Changing a nanobody against an Orf172 DNA-binding domain protein

The target is the bacteriophage T5 Orf172 DNA-binding domain-containing protein from Micrococcales.

Target sequence: MEVVYYLRYADRIKIGTSARPRQRLSAIWHDELLAFELGGRALEQQRHREFAGIREGGEWFHAGPELVSHIAALECPDPWLSYARWVSEALRRIT

Starting nanobody, numbered sequentially along the chain: QVQLQESGGGLVQPGGSLRLSCAASGFRFRNSAMSWVRQAPGEGREWVSSINFDGSITYYADSVKGRFTIARDNVKNTLYLLMDSLKSDDTAVYYCAKGPPPPRGTEYLRYWGQGTQVTVSS

All structures here are computed rather than measured, as is every verdict on whether a change strengthens, weakens or preserves binding.

Should the nanobody changes N52D and R104N go into affinity maturation? No, they are predicted to undermine binding. In the parent sequence, meaning the best design so far, N52 rests against target W29, while R104 has no steady partner. The mutant cannot be placed reliably on the target, so its contacts are unknown. A negative charge may be poorly suited to the face of a tryptophan ring.

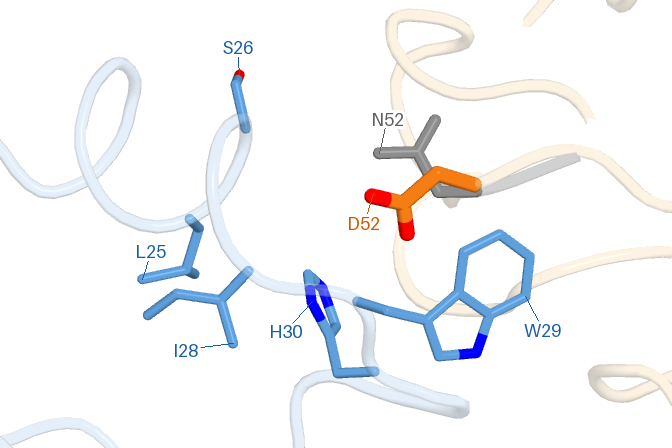
N52D laid onto the parent's pose near target S26, W29 and H30, with the old side chain gray, the new one orange and target residues blue. Only one of the repeated predictions is pictured each time, with dashes for its possible hydrogen bonds; some don't hold up in repeat predictions, and the text doesn't count them.

Is the mutant with N31Y, F53E and P103I predicted to bind more strongly? No, it appears to bind more weakly, and its position is uncertain. In the parent sequence, F53 nestles among target L25, S26, H30 and W80, N31 pairs backbones with target L33, and P103 grazes target Y9. Putting glutamate into the largely nonpolar site of F53 is a plausible cost, though it is not tested alone.

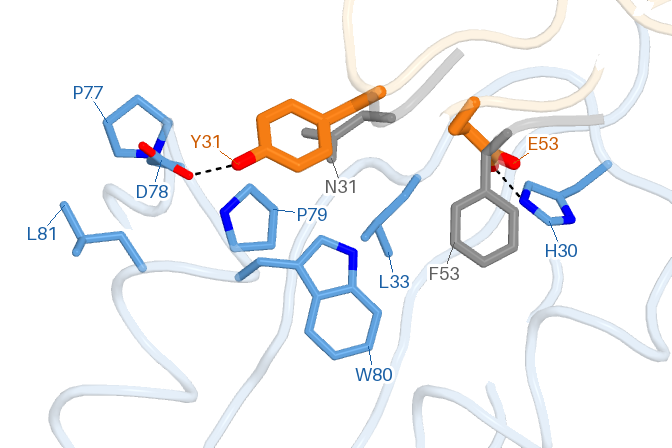
N31Y and F53E near target H30, L33, D78 and W80.

Should the mutant with N52G and Y59F be considered a downgrade from the parent sequence? Yes, a predicted downgrade, with no dependable model of the complex. Both original residues lie in the nanobody's second binding loop, CDR2, against target W29. Phenylalanine keeps the aromatic ring, but glycine removes a side chain and adds flexibility, which may loosen the fit around the tryptophan.

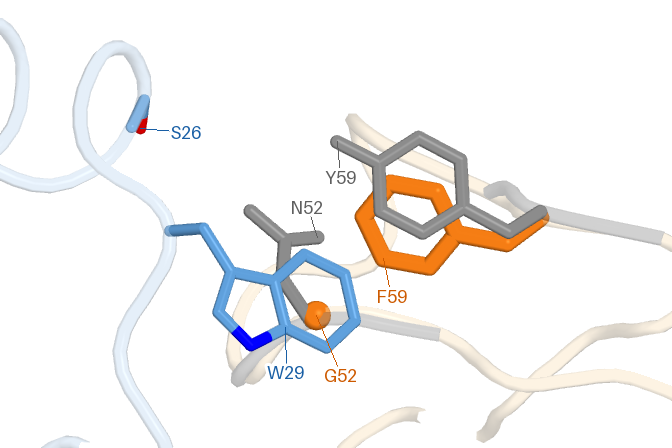
Y59F and N52G on the parent's pose, beside target S26 and W29.

Do S56Y and R104E belong in affinity maturation? Probably not; they seem to lower predicted binding, although this is in some doubt. The parent's S56 hydrogen-bonds to the backbone of target S26, a bond the much longer tyrosine might be unable to keep. R104E reverses a charge in CDR3, but the mutant's placement is too uncertain to show what that does.

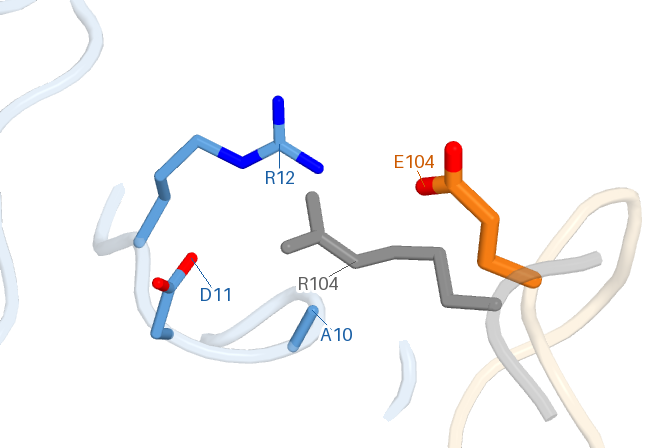
R104E near target A10, D11 and R12.

Are N31R, D54W and I57N together expected to strengthen binding? No, predicted binding weakens, and no clear bound arrangement emerges. In the parent sequence, N31 lies against target L33, D54 hydrogen-bonds to target S26, and I57 leans on target W29. Two larger side chains could crowd the interface, while asparagine offers the tryptophan less nonpolar surface than isoleucine does.

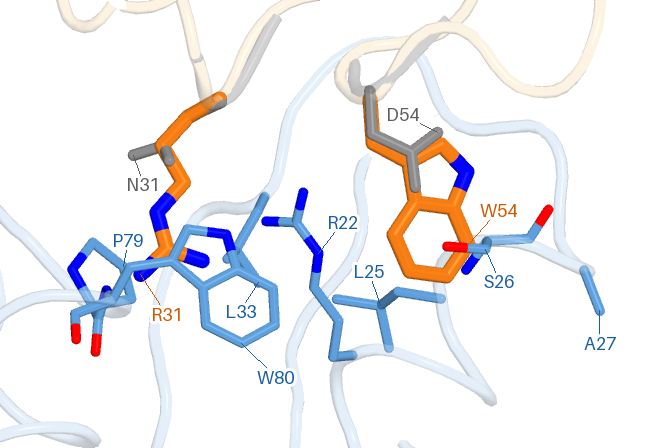
N31R and D54W on the parent's pose, near target S26, L33 and W80.

Does the mutant with F53Y and K98R count as a step down? Yes, it is computed to be worse, and its contacts cannot be assigned. Both changes are chemically mild, but tyrosine adds a hydroxyl where the parent's F53 meets target L25 and W80. Arginine keeps the charge of K98, which forms a salt bridge with target E32, but alters its shape. Either site may need a precise fit.

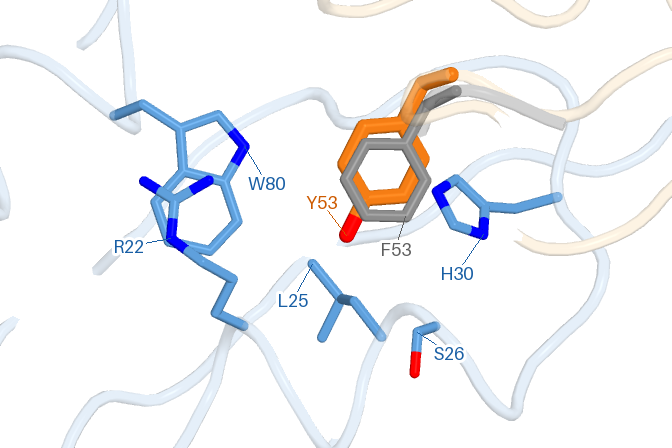
F53Y among target L25, S26, H30 and W80.

Should R30K, I57Y and P103Y be taken forward? No, they appear to undermine modelled binding, leaving the nanobody without a settled position. The parent's R30 in CDR1 forms a salt bridge with target D78, and lysine retains the charge but not arginine's flat, broad end group. The two tyrosines add bulk where the nanobody meets target W29 and Y9, possibly more than fits.

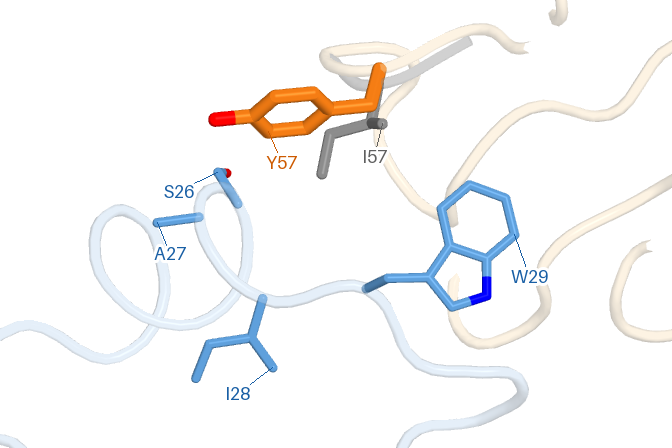
I57Y on the parent's pose, beside target S26, I28 and W29.

Is the mutant with R30N and F53L predicted to bind more tightly? No, it appears weaker, and how it would sit is unclear. Neutral asparagine cannot reproduce the salt bridge from nanobody R30 to target D78. Leucine is hydrophobic but lacks the ring that F53 presents to target H30 and W80, so either change could account for the loss.

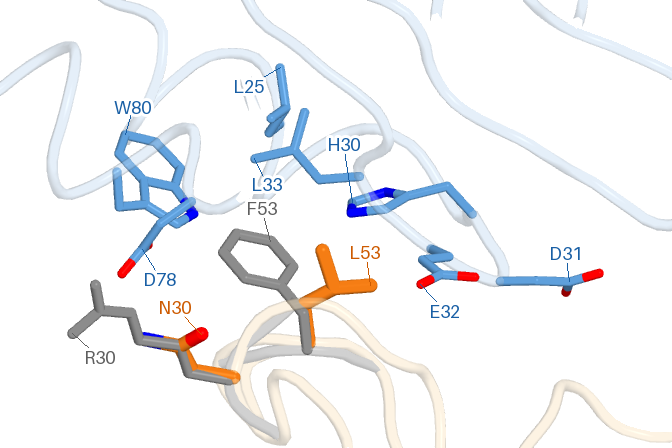
F53L and R30N on the parent's pose, near target L25, H30, D78 and W80.

Is pairing F53Y with Y59H a downgrade from the parent sequence? Yes, according to the prediction, which gives no trustworthy complex. Histidine puts a smaller, more polar ring where nanobody Y59 touches target W29. F53Y has now appeared in two poorer mutants, which casts suspicion on its hydroxyl without isolating it.

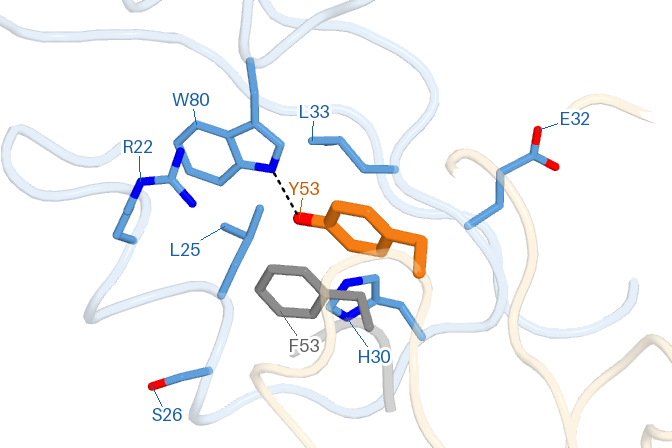
F53Y near target L25, H30, L33 and W80.

Should R30K, F53R and D54I go into affinity maturation? No, they are expected to weaken binding, so the starting nanobody remains the parent sequence. The mutant's contacts are unresolved. Arginine would bring a charge into the site of nanobody F53 beside target L25 and W80, and an isoleucine side chain cannot replace the hydrogen bond from D54 to target S26.

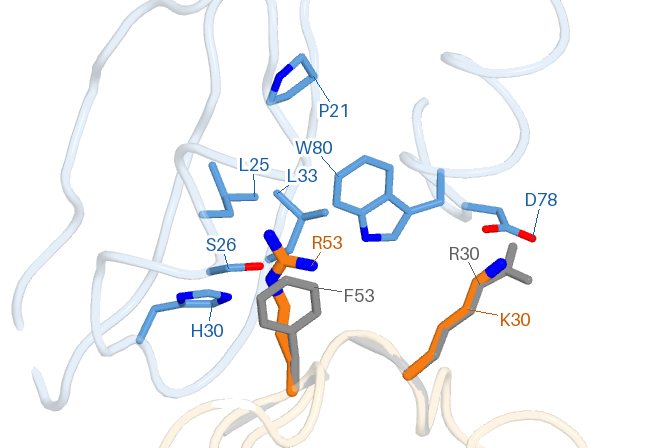
F53R and R30K on the parent's pose, near target L25, H30, D78 and W80.

Is the mutant with F29L, E107D and L109F predicted to bind more strongly? Yes, it appears to bind far more strongly, and it becomes the parent sequence. None of these positions, one in CDR1 and two in CDR3, touches the target steadily before or after, so their own contacts do not explain the gain.

Elsewhere, nanobody R30 now rests on target W80, N31 hydrogen-bonds to target D78, and P100 meets target A10. The nanobody loses the packing of R28 on target D78 and of N31 on target L33, along with the bond from S56 to target S26. The changes may act indirectly by reshaping the loops.

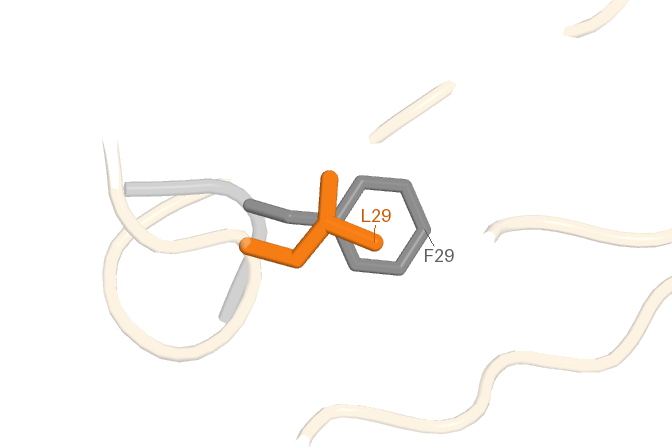
F29L, with no target residue close enough to be drawn.

Should the mutant with A33N and S56I be considered a downgrade? Yes, a large predicted downgrade, with no reliable placement. The parent's A33 lies against target D31 and shares a backbone hydrogen bond with it, while S56 only brushes target S26. Backbones that approach so closely may leave no room for asparagine.

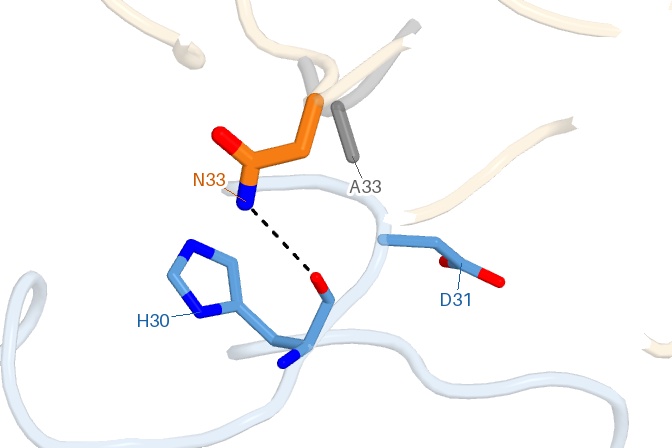
A33N beside target H30 and D31.

Do R28N, R30N and K98D belong in affinity maturation? No, predicted binding falls sharply, and the complex is poorly defined. The parent's R28 hardly reaches target D78, but R30 and K98 form salt bridges with target D78 and E32, respectively. Neither bridge can survive these changes, and the new aspartate may also repel target E32.

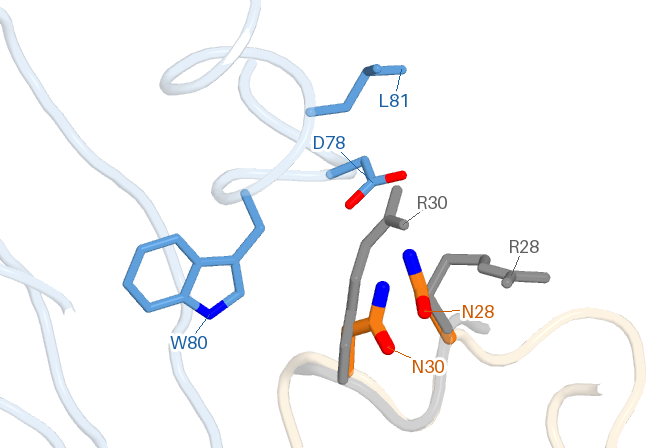
R30N and R28N on the parent's pose, near target D78, W80 and L81.

Are R30Y and N52R expected to tighten binding? No, the mutant is predicted to bind far more weakly and finds no convincing position. Tyrosine gives up the salt bridge from nanobody R30 to target D78, while arginine puts a long, charged side chain where the compact N52 meets target W29. This mutant alone cannot separate the two effects.

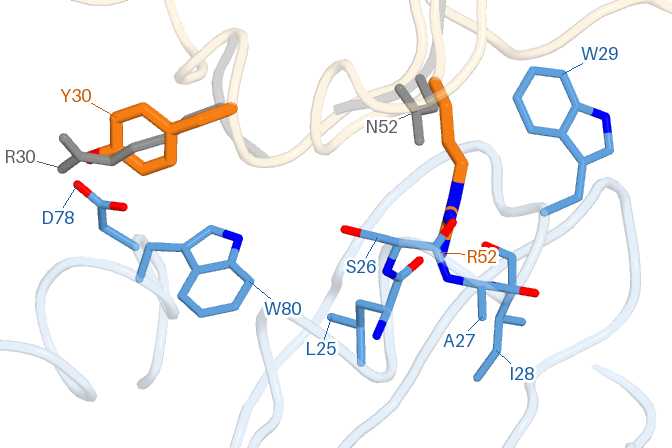
N52R and R30Y on the parent's pose, near target W29, D78 and W80.

Is the mutant with A33G and S56T a step down from the parent sequence? No, it is a predicted upgrade, and both changes are kept. Nanobody G33 retains the backbone hydrogen bond to target D31 and adds one to target H30, whereas T56 skims target S26 much as serine did. Losing a methyl group may let the backbones fit more closely, though A33G is not tested alone.

Nanobody S32 also bonds to the backbone of target D31, P100 shifts from target A10 to W29, and Y108 settles on target A10. Hydrogen bonds from N31 to target D78 and from the P101 backbone to target Y9 are lost.

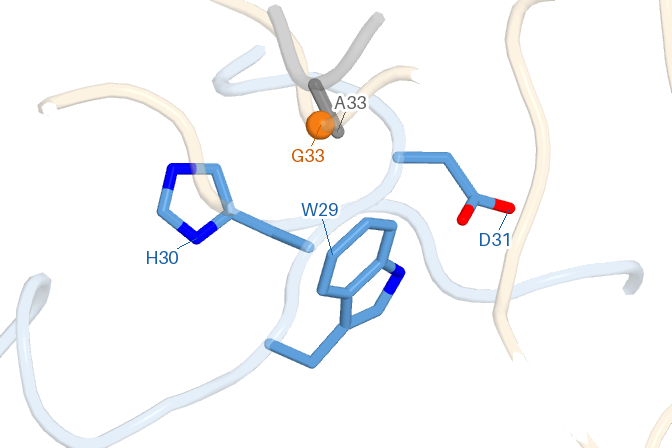
A33G beside target W29, H30 and D31.

Should R30Y and D54A go into affinity maturation? Yes, they are predicted to boost binding, and both join the parent sequence. Nanobody Y30 replaces the salt bridge to target D78 with a hydrogen bond and lies against both target D78 and W80. A54 gives up the hydrogen bond to target S26 and only grazes target R22 and S26. Nanobody N31 gains bonds to target D78 and the W80 backbone, while S32 loses its bond to target D31.

A ring bearing a hydroxyl seems well suited to this patch of acidic and aromatic residues. That points to N52R as the likelier problem in the earlier R30Y mutant, although the parent sequences differ.

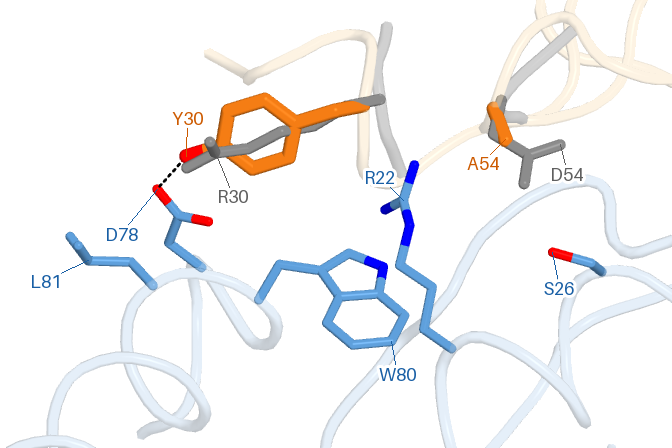
R30Y and D54A near target R22, S26, D78 and W80.

Is the mutant with R28T, L29F and Y30S predicted to bind more strongly? No, it appears far weaker, and its contacts cannot be read. Serine keeps a hydroxyl but lacks the reach and ring that nanobody Y30 brings to target D78 and W80. L29F also undoes part of an earlier favorable set, and R28T alters a residue at the edge of target D78, so the cause may be shared.

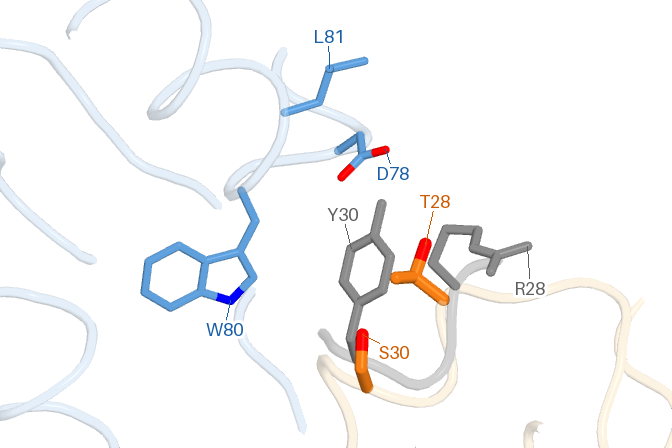
Y30S and R28T near target D78, W80 and L81.

Should the mutant with Y30L and I51V be considered a downgrade? Yes, it is a computed downgrade. Nanobody L30 still rests on target W80 but loses both the hydrogen bond and the packing with target D78. R28 gains packing and a salt bridge there, apparently without making up the difference. V51 touches target W29 as lightly as isoleucine did, making the lost tyrosine the more likely cause.

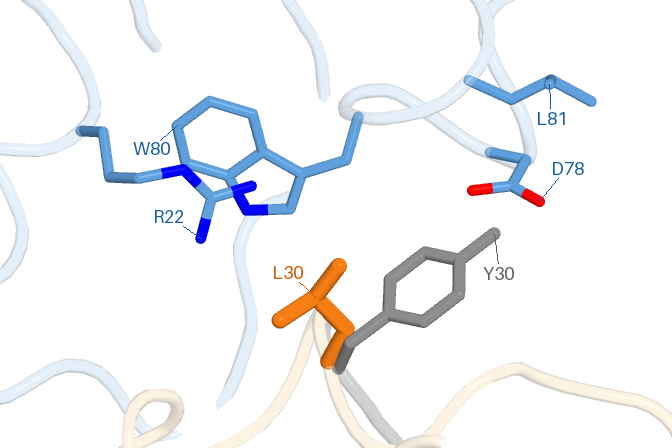
Y30L near target D78, W80 and L81.

Should F53M, A54F and G99L be taken forward? No, they are predicted to undermine binding severely, leaving no well-defined complex. Methionine removes the ring that nanobody F53 sets among target L25, S26, H30 and W80. The other changes add bulk where A54 skims target R22 and S26 and where G99 skims target W29 and D31, perhaps pushing the surfaces apart.

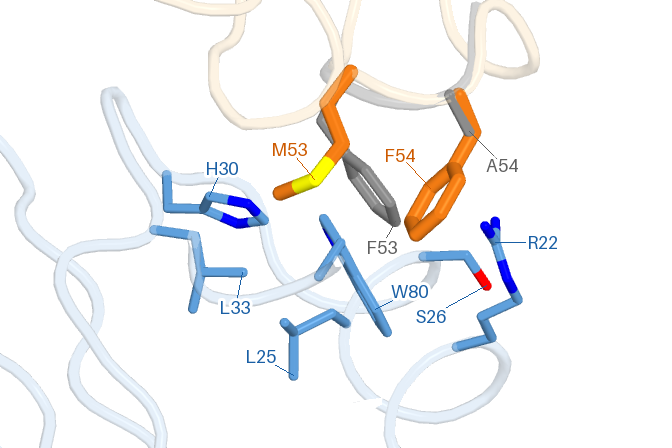
F53M and A54F near target R22, L25, S26, H30 and W80.

The best design overall carries F29L, R30Y, A33G, D54A, S56T, E107D and L109F. It is predicted to bind far better than the starting nanobody, with a confidently modelled interface.

Final sequence: QVQLQESGGGLVQPGGSLRLSCAASGFRLYNSGMSWVRQAPGEGREWVSSINFAGTITYYADSVKGRFTIARDNVKNTLYLLMDSLKSDDTAVYYCAKGPPPPRGTDYFRYWGQGTQVTVSS

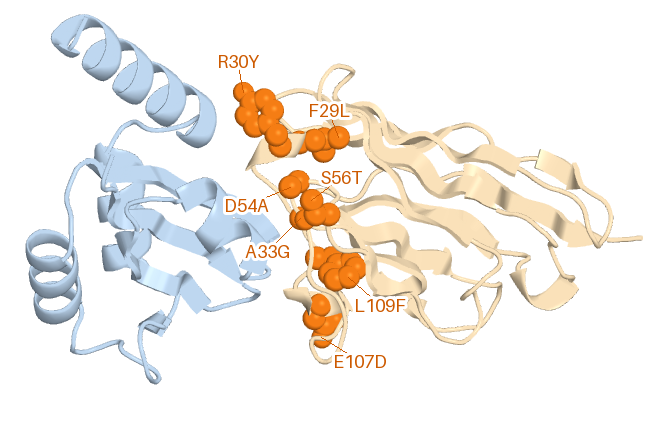
The whole final complex, with the target pale blue, the nanobody pale orange and side chains that differ from the start as orange spheres.

Against this target, the predictions favor a CDR1 that pairs closely with the target backbone, with nanobody G33 bonding to target H30 and D31, and N31 to target L33. They favor tyrosine at nanobody position 30 to engage target D78 and W80 together, and phenylalanine at 53 for the site between target L25, S26, H30 and W80. Nanobody S50, N52, Y59 and P101 surround target W29 with uncharged side chains, K98 supplies a positive partner for target E32, and P100, R104 and Y108 cover the target stretch from Y9 to D11. Nanobody L29, D107 and F109 are favored as a set, despite making no steady target contact.

The predictions argue against charge at nanobody positions 52 and 53, loss of the ring at 30 or 53, an acid at 98, and added bulk at 33, 54 or 99. Every mutant carries several changes, so each of these single-position preferences remains an inference.